# Side-chain substitutions in a minibinder against a VgrG/Pvc8 protein

A tryptophan on a β-strand, set among hydrophobic and acidic neighbours, marked the binding site on the target, a VgrG/Pvc8-family contractile injection system protein from Paenibacillus dendritiformis. All structures and outcomes here were computed, and no affinity was measured.

Target sequence: MSTSTKLAGYGNIQIVSPYEIHCLSTLRVEKKVNEHARMWLTAIIPEEKKDSCVDMANDTDTIEIRELSDEGDVIRTLFHGVLSDIAAKVVRGVYHLEMEAVSHSYRLDLKPKTRSFQNHKMRYEELVQHILSDYPGSDFIDLTFDNAPLDQFTVQYEETDWQFLKRMVSRFGTALIPEAAADSPKLWVGLPEGKPDSLRNTNYQVLRSHNNFGQKEEGVTSYL

Starting binder: GKSFAELLKEFIEAMEDFFKDNNGKSFDEDEIKDADKAFDEIKEARDKGDYFGAFILLADIAFKILDDLDDPKDRKEFKKLFKLLYKFLYS

Predicted complex (target, then binder):
């Protein structure tokens, strides 16, 4: 099945990924202007999966982190991105998985390009749309350009599309911000004050205690 | 010009009509329920006079709305209206 995915629930957090995860230990999602959003998690995995998780890792693997209501309904997506690093280790006979992921905006940041834009009447919105045409499912929301034309010969020189777009939006004193909850490269040019929940930093820790008289506490606590 | 409240009201009504009418776009029951819930929250914030809150809630679903708009003219109009709301509110 080309779309094989697995669901794992831990308190009010649901993980959607190709990996079988017994329980989540920690989860951190970091979102900064001009940077791709990033996710780190640690989890316990079944012993029989210790080698296959790392061996099966693919640079196209995706991961989605969802927040659930107490009734089990999805409230929102906290992060959606591409696996950037995976490792497994054993501690006292228990196998741990450590994963890092980056928002889909990273697709724009893979390969440097050199090209020029000679039409000085081209609008910045059209430039962004032209760049994004190479990335299926991409889109953007502009809060800044005001239909401004390039008005100059413009060169992308040994820059990724991400680097180039950051430089272009910086001409307006603003930033390029990825939508970390999107399943494709969605970009903000500028940022609303008061940040949508999908653009706020999130830190979760699933509390487990081996010294709780056989009790298992499963929950997610944000530290930010 | 129109006030922010009038622009927001027109925008919400237009999007609700789009989702309810399902004009050539297939939405499943869960997508319709999620949209209704989001717009109810936005309207609740608006009714309390929390226009910044209403706008931020709208921003939270903006790309989801855009993905559901098939017509390029509708997508362009959404982005235009969204930016006008932003500029009015944050000017």
């Amino acid at each position: 099945m080309s779309t094989s995915t697995k669901l794992a629930g831990y308190g009010n957090i649901q993980i959607v990924s190709p990996y079988e995860i017994h329980c989540l230990s920690t989860l951190r999602v970091e979102k900064k202007v001009n940077e791709h959003a990033r996710m780190w998690l640690t989890a316990i995995i079944p012993e029989e999966k210790k080698d296959s998780c790392v061996d099966m890792a693919n640079d196209t693997d995706t991961i989605e982190i969802r927040e659930l209501s107490d009734e089990g309904d999805v409230i929102r997506t906290l992060f959606h991105g591409v696996l950037s690093d995976i490792a497994a280790k054993v501690v006292r006979g228990v196998y741990h998985l450590e994963m890092e992921a980056v928002s889909h905006s990273y697709r724009l940041d893979l390969k440097p390009k050199t090209r020029s834009f000679q039409n000085h009447k081209m609008r910045y919105e059209e430039l962004v749309q032209h760049i994004l045409s190479d990335y299926p499912g991409s889109d953007f929301i502009d809060l800044t350009f005001d239909n401004a034309p390039l008005d100059q010969f413009t060169v992308q020189y040994e820059e990724t599309d991400w680097q180039f777009l950051k430089r272009m939006v910086s001409r307006f004193g603003t930033a390029l911000i990825p939508e970390a909850a999107a399943d494709s490269p969605k970009l903000w040019v500028g940022l609303p004050e008061g940040k949508p929940d999908s653009l706020r930093n999130t830190n979760y820790q699933v509390l487990r205690s081996h010294n709780n008289f056989g009790q298992k506490e499963e929950g997610v606590t944000s530290y930010l | 010009g129109k006030s922010f409240a009038e622009l927001l009201k027109e925008f919400i009504e237009a999007m609700e009509d789009f989702f309810k009418d399902n004009n050539g776009k297939s939405f499943d029951e869960d997508e319709i329920k999620d949209a209704d819930k989001a717009f109810d929250e936005i309207k609740e914030a608006r009714d309390k006079g929390d226009y910044f809150g209403a706008f931020i809630l709208l921003a939270d679903i903006a790309f989801k709305i855009l993905d559901d708009l098939d017509d390029p003219k509708d997508r362009k109009e959404f982005k235009k209206l969204f930016k006008l709301l932003y500029k009015f509110l944050y000017s």

The 91-residue helical binder initially met the target through helices 3 and 4. Each variant was made from, and compared with, the best design so far, called the incumbent. Substitutions always refer to the binder.

1. I56N/D67L replaced an isoleucine lying against target Gly194 and Pro196 and an aspartate paired with target Lys186. The modelled interface was about as good as before, and the starting design stayed. Asn56 hydrogen-bonded to the Gly194 backbone, while Leu67 only grazed Lys186, suggesting that the salt bridge was dispensable or its loss offset.

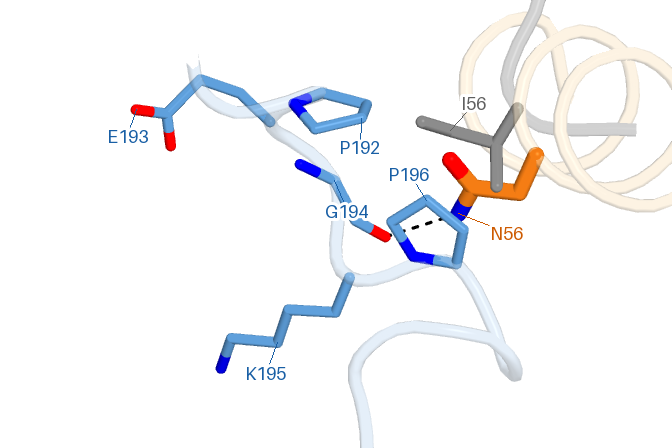
I56N beside target Gly194 and Pro196, with the old side chain gray, the new orange and target residues blue. Only one of the repeated predictions is pictured each time, with dashes for its possible hydrogen bonds; the description keeps to bonds found in a majority of the models.

2. In A62V/F63N/K83M, Phe63 had nestled among target Phe140, Ile141, Leu187 and Trp188, with Ala62 at the margin, while Lys83 had paired with target Asp142 and Asp146. The variant was a far poorer predicted binder and could not be placed reliably. Losing the aromatic ring from hydrophobic surroundings was a plausible cause, though not an isolated one.

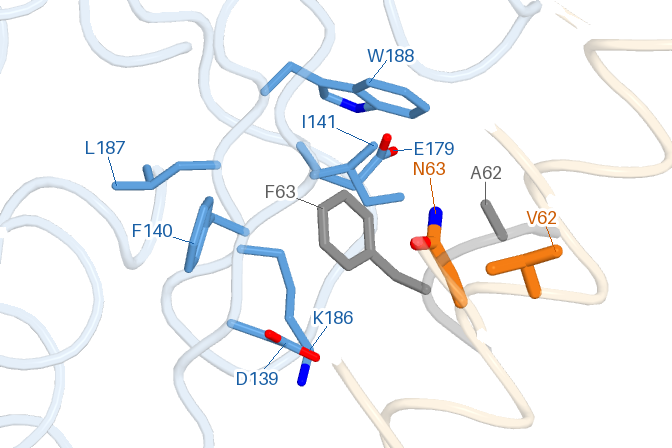
F63N and A62V near target Phe140, Ile141 and Trp188.

3. I32V/D34Q/Y90N altered two helix 2 residues without steady target contacts and a tyrosine hydrogen-bonded to the backbone of target Glu193. The score hardly moved, and the incumbent stood. Asn90 lost hold of the loop, but Gln34 brushed target Val74 and binder Ala62 settled against Trp188, perhaps compensating.

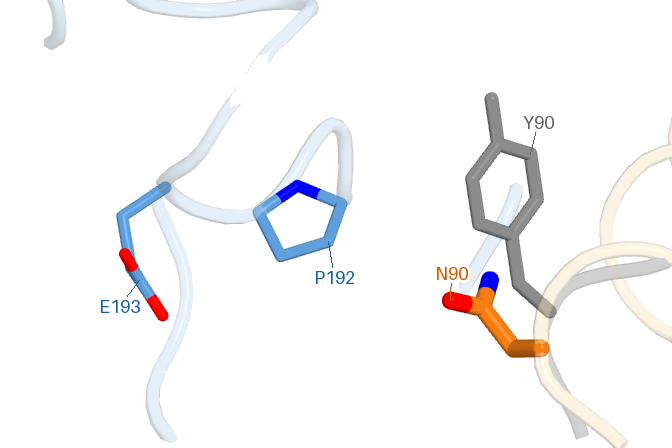
Y90N beside target Pro192 and Glu193.

4. I56Y/F63D/D67Y changed the helix 3 residues facing target Pro196, the Trp188 patch and Lys186, respectively. The modelled interface deteriorated sharply, leaving no dependable pose. Asp63 would have put a negative charge among hydrophobic groups and near target Asp139 and Glu179, although the bulky tyrosines may also have interfered.

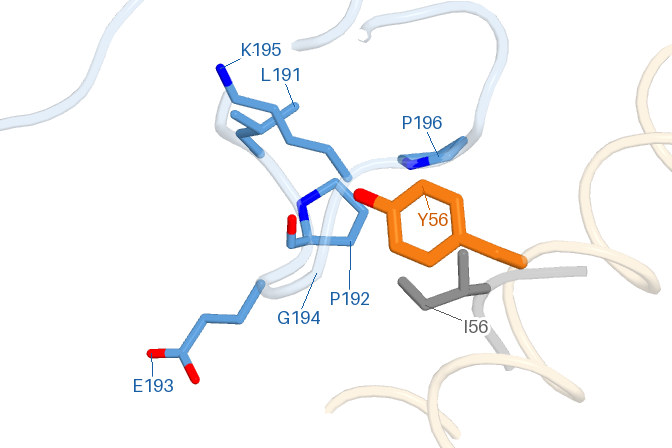
I56Y beside target residues Leu191 to Pro196.

5. L66G/F82D removed side chains that both covered target Ile141, with Phe82 also reaching Leu143 and Trp188. This variant was expected to be a much weaker binder, and its position on the target was uncertain. It probably lost hydrophobic packing, and glycine may also have destabilised helix 3.

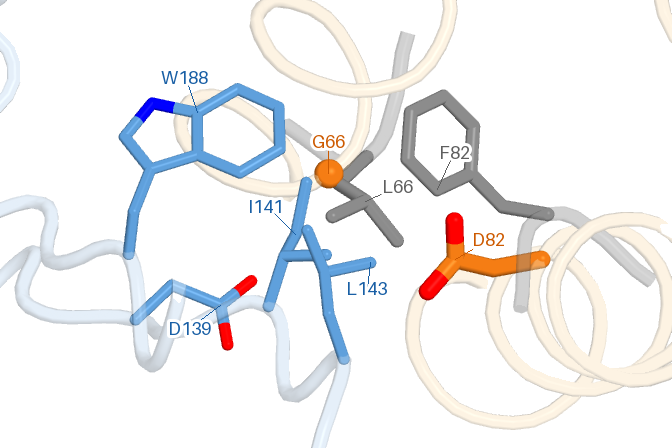
F82D and L66G near target Ile141, Leu143 and Trp188.

6. I56E/K79Y/Y86W replaced the isoleucine on target Pro196, a lysine bound to Asp139 and the Phe140 backbone, and a tyrosine on Leu143 and Pro192. The result was markedly inferior by the score. The binder shifted: Glu56 paired with target Arg76, Tyr79 lost the salt bridge, and Trp86 lay on Leu191 and Pro192. These contacts apparently did not repay the packing lost by binder Phe55 and Phe82.

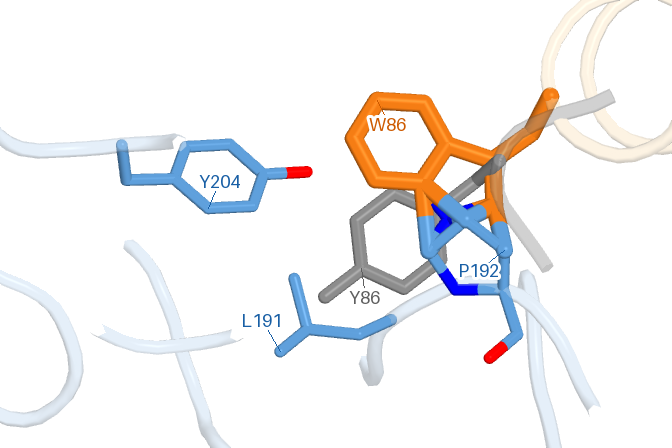
Y86W beside target Leu191 and Pro192.

7. D34Q/K37Y changed two helix 2 residues that had no steady contact with the target. The variant was a better predicted binder and became the incumbent. Tyr37 lay against target Ser69, Asp73 and Ile75 and hydrogen-bonded to Asp73, while Gln34 met Val74 and Ile75. Binder Lys33 and Glu41 gained salt bridges to target Asp73 and Arg76. Helix 2 had thus engaged a second patch, probably helped by the broad tyrosine ring, since D34Q had brought no gain in variant 3.

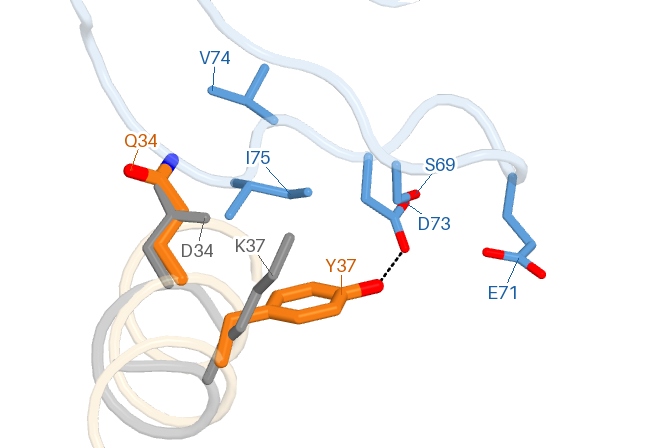
K37Y and D34Q against target Ser69, Asp73, Val74 and Ile75.

8. K79E/Y86L reversed the charge paired with target Asp139 and shrank the residue on Leu143. The score was essentially unchanged, so neither substitution was kept. In a shifted pose, Glu79 hydrogen-bonded to the target Asp142 backbone despite nearby like charges, and Leu86 covered Leu143 and Pro192. The repositioning may have accommodated the reversal.

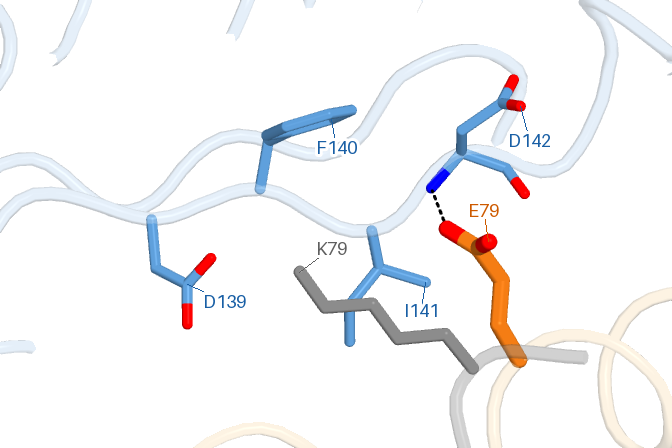
K79E beside target residues Asp139 to Asp142.

9. F11L/I32V/I56A trimmed two residues away from the interface and an isoleucine now resting on target Pro192 and Glu193. The variant proved a comparable predicted binder and was not adopted. Ala56 lay along target Gly194 to Pro196, suggesting that this loop needed no large side chain opposite it.

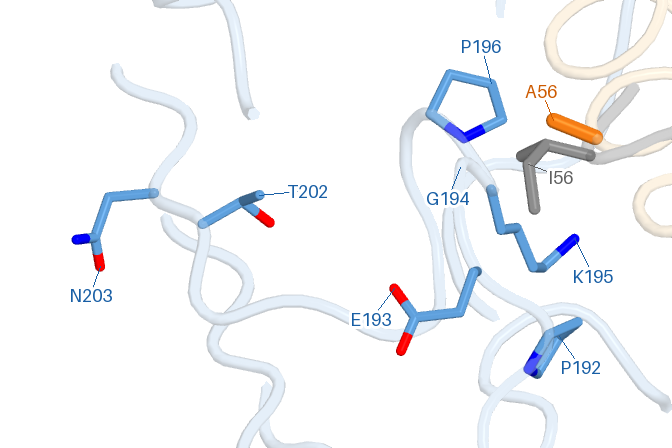
I56A beside target residues Pro192 to Pro196.

10. I56V/Y86R altered the same isoleucine and the tyrosine on target Leu143. The modelled interface neither improved nor deteriorated appreciably, and the incumbent remained. Val56 still touched Glu193. Arg86 kept the Leu143 contact and hydrogen-bonded to the Leu191 and Gly194 backbone, so its long side chain seemed an adequate substitute for the ring.

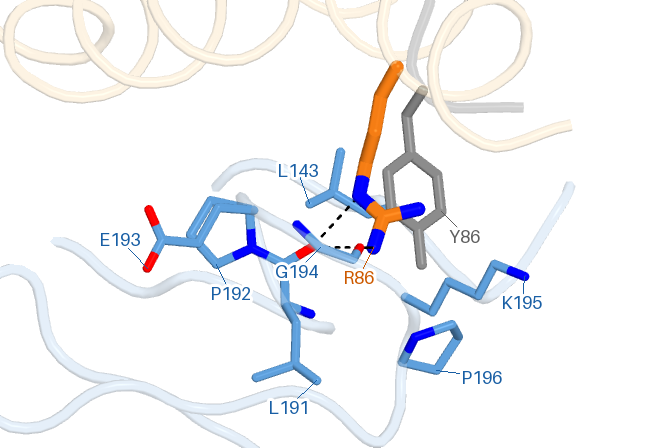
Y86R near target Leu143, Leu191 and Gly194.

11. F55T/K83H/Y90K replaced a phenylalanine on target Pro192, the lysine paired with Asp142 and Asp146, and a tyrosine bound along Glu193 and Gly194. A much weaker binder was predicted. Thr55 and Lys90 made no lasting contact, and His83 reached Leu143 and the Asp142 backbone but formed no salt bridge. Losing aromatic packing and charge pairing together probably explained the decline.

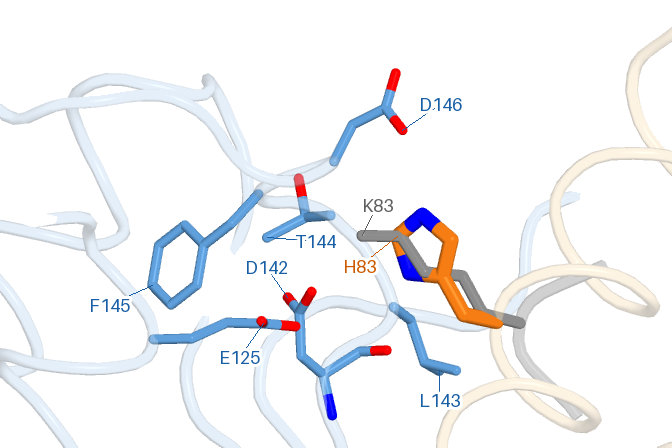
K83H near target Asp142, Leu143 and Asp146.

12. K33T/Q34R/Y37V changed the helix 2 residues holding target Ser69 and Asp73 to Ile75. The variant was inferior by the score. Thr33 and Val37 no longer engaged the target, and Arg34 stayed on Val74 but approached the like charge of target Arg66. Shorter side chains apparently could not reach this patch.

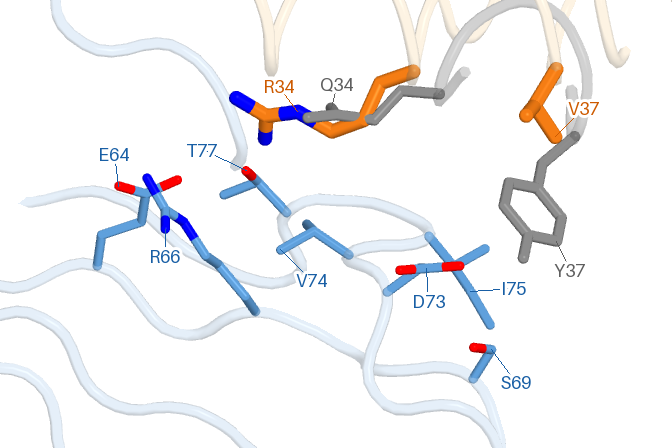
Q34R and Y37V near target Arg66, Asp73, Val74 and Ile75.

13. F52A/G53E/I56A replaced a phenylalanine on target Lys195, a glycine without steady contact, and the isoleucine on Pro192 and Glu193. The modelled interface improved, making this the new incumbent. Ala52 and Glu53 stayed clear of the target, Ala56 only skimmed it, and binder Tyr86 gained packing on Leu191. The contacts did not readily explain the gain, and I56A had given none in variant 9. Less crowding or a steadier helix without glycine were possibilities.

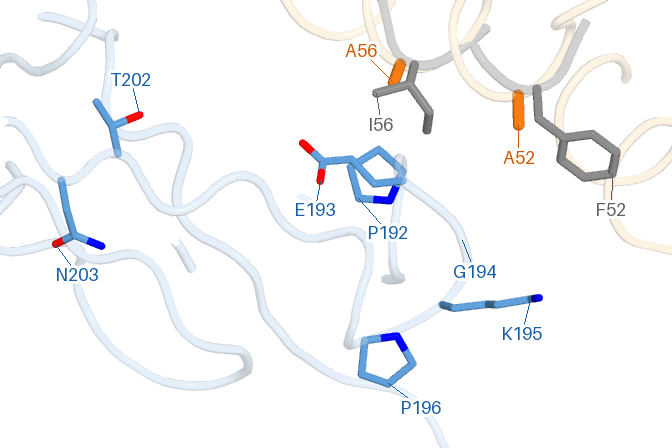
I56A and F52A beside target residues Pro192 to Pro196.

14. A59S/D60E modified an alanine against target Trp188 and an aspartate now paired with target Arg200. Predicted binding stayed level, and the incumbent was retained. Ser59, presumably small enough to fit, touched Trp188 and Pro192, while Glu60 exchanged its partner for target Arg76.

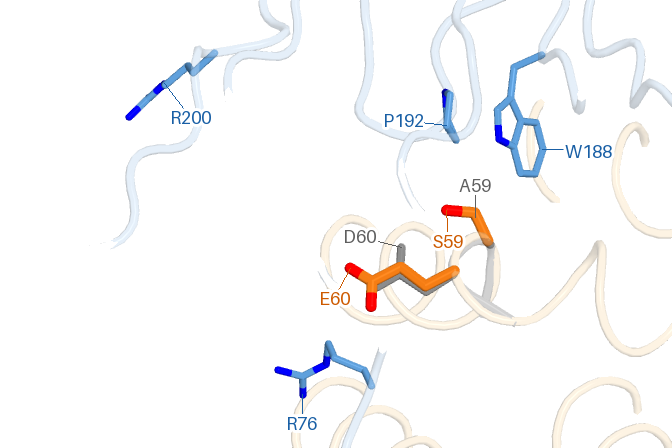
A59S and D60E among target Arg76, Trp188, Pro192 and Arg200.

15. D60E/Y90N changed that aspartate again, along with the tyrosine on target Gly194 and the Glu193 backbone. This combination was a poorer predicted binder. Glu60 formed no salt bridge, only grazing target Arg76, and Asn90 scarcely reached Gly194. Each substitution had been tolerated in another context, so the cost may have come from losing both contacts together.

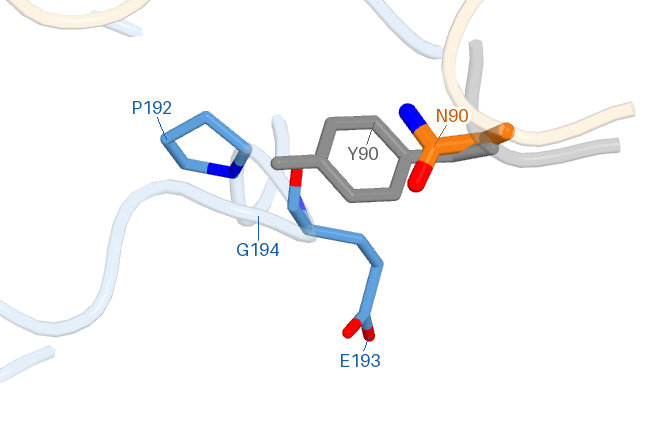
Y90N beside target Pro192, Glu193 and Gly194.

16. D17K/A38I/Y90N altered two residues lacking steady target contacts, together with the same tyrosine. The modelled interface deteriorated. Lys17 remained uninvolved, Ile38 brushed target Ile75, and Asn90 left the loop. A new salt bridge from binder Asp30 to target Arg66 did not make up the difference. With variant 15, this suggested that Tyr90 mattered more here than in the starting design.

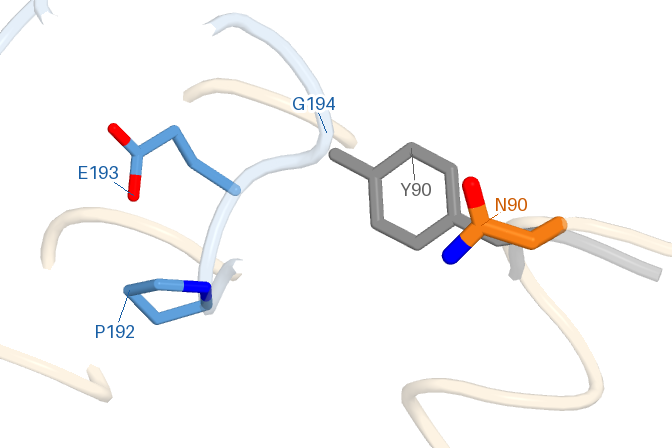
Y90N near the target loop from Pro192 to Gly194.

17. Q34R/Y37K/Y90K replaced the glutamine on target Val74 and the tyrosines at Asp73 and Glu193. The variant was far inferior by the score. Arg34 kept Val74, but Lys37 made no steady contact, Lys90 hardly touched Glu193, and binder Glu41 lost target Arg76. Despite their acidic neighbours, lysines apparently could not replace the packing and hydrogen bonds of the tyrosines.

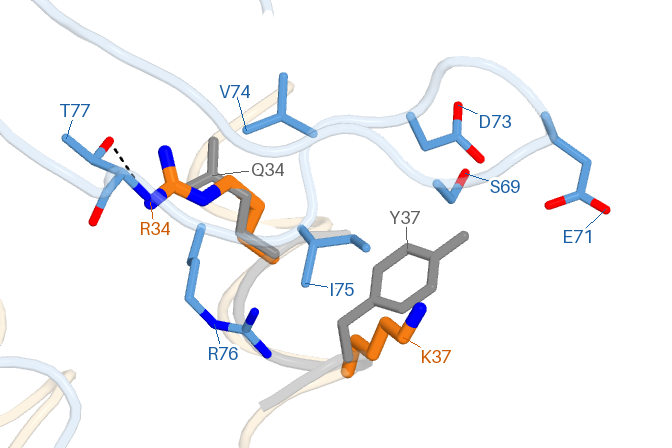
Q34R and Y37K near target Ser69, Asp73, Val74 and Ile75.

18. A59I/D67W/Y90H changed the residues contacting target Trp188, Lys186 and the Glu193 loop, respectively. The outcome was a far poorer predicted binder with no reliable pose. Isoleucine may have crowded Trp188 where alanine and serine had fitted, although the bulky Trp67 and the loss of Tyr90 could also have contributed.

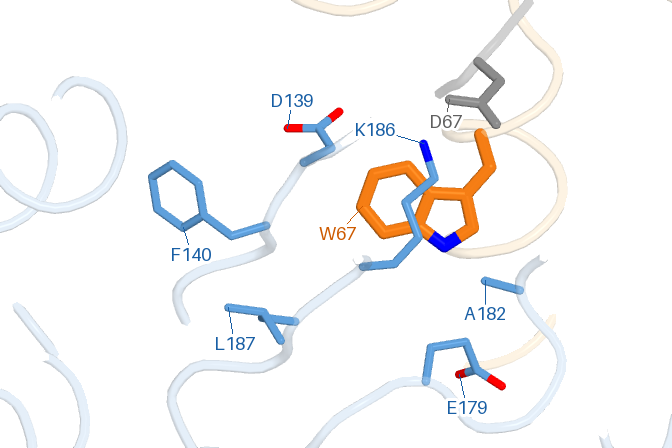
D67W near target Asp139, Glu179 and Lys186.

Variant 13 was the best design overall. It carried D34Q/K37Y/F52A/G53E/I56A, was a better predicted binder than the starting design, and had a confidently modelled interface.

Final binder: GKSFAELLKEFIEAMEDFFKDNNGKSFDEDEIKQADYAFDEIKEARDKGDYAEAFALLADIAFKILDDLDDPKDRKEFKKLFKLLYKFLYS

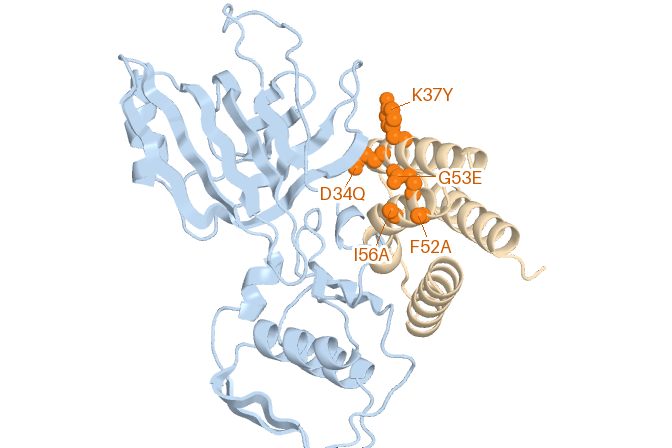
The final complex, with the target pale blue, the binder pale orange and side chains differing from the start as orange spheres.

The predictions favored hydrophobic cover for target Trp188 and Ile141, supplied by binder Phe63, Leu66 and Phe82, with a small residue at position 59. Around this core, they favored tyrosine at binder position 37 for the target's Ser69 to Ile75 patch and at position 90 for its Glu193 loop. Complementary charges lined the rim: binder Lys33 met target Asp73, Lys83 and Lys87 met the acidic stretch from Asp142 to Asp146, and Glu41 and Asp60 met target Arg76 and Arg200. Binder position 56 accepted small side chains, and position 86 accepted tyrosine, leucine or arginine against Leu143.

Because substitutions were always made in groups, these preferences remained inferences. The predictions argued against polar or acidic residues in the hydrophobic core, added bulk at binder positions 59 and 67, and giving up the tyrosines at 37 and 90.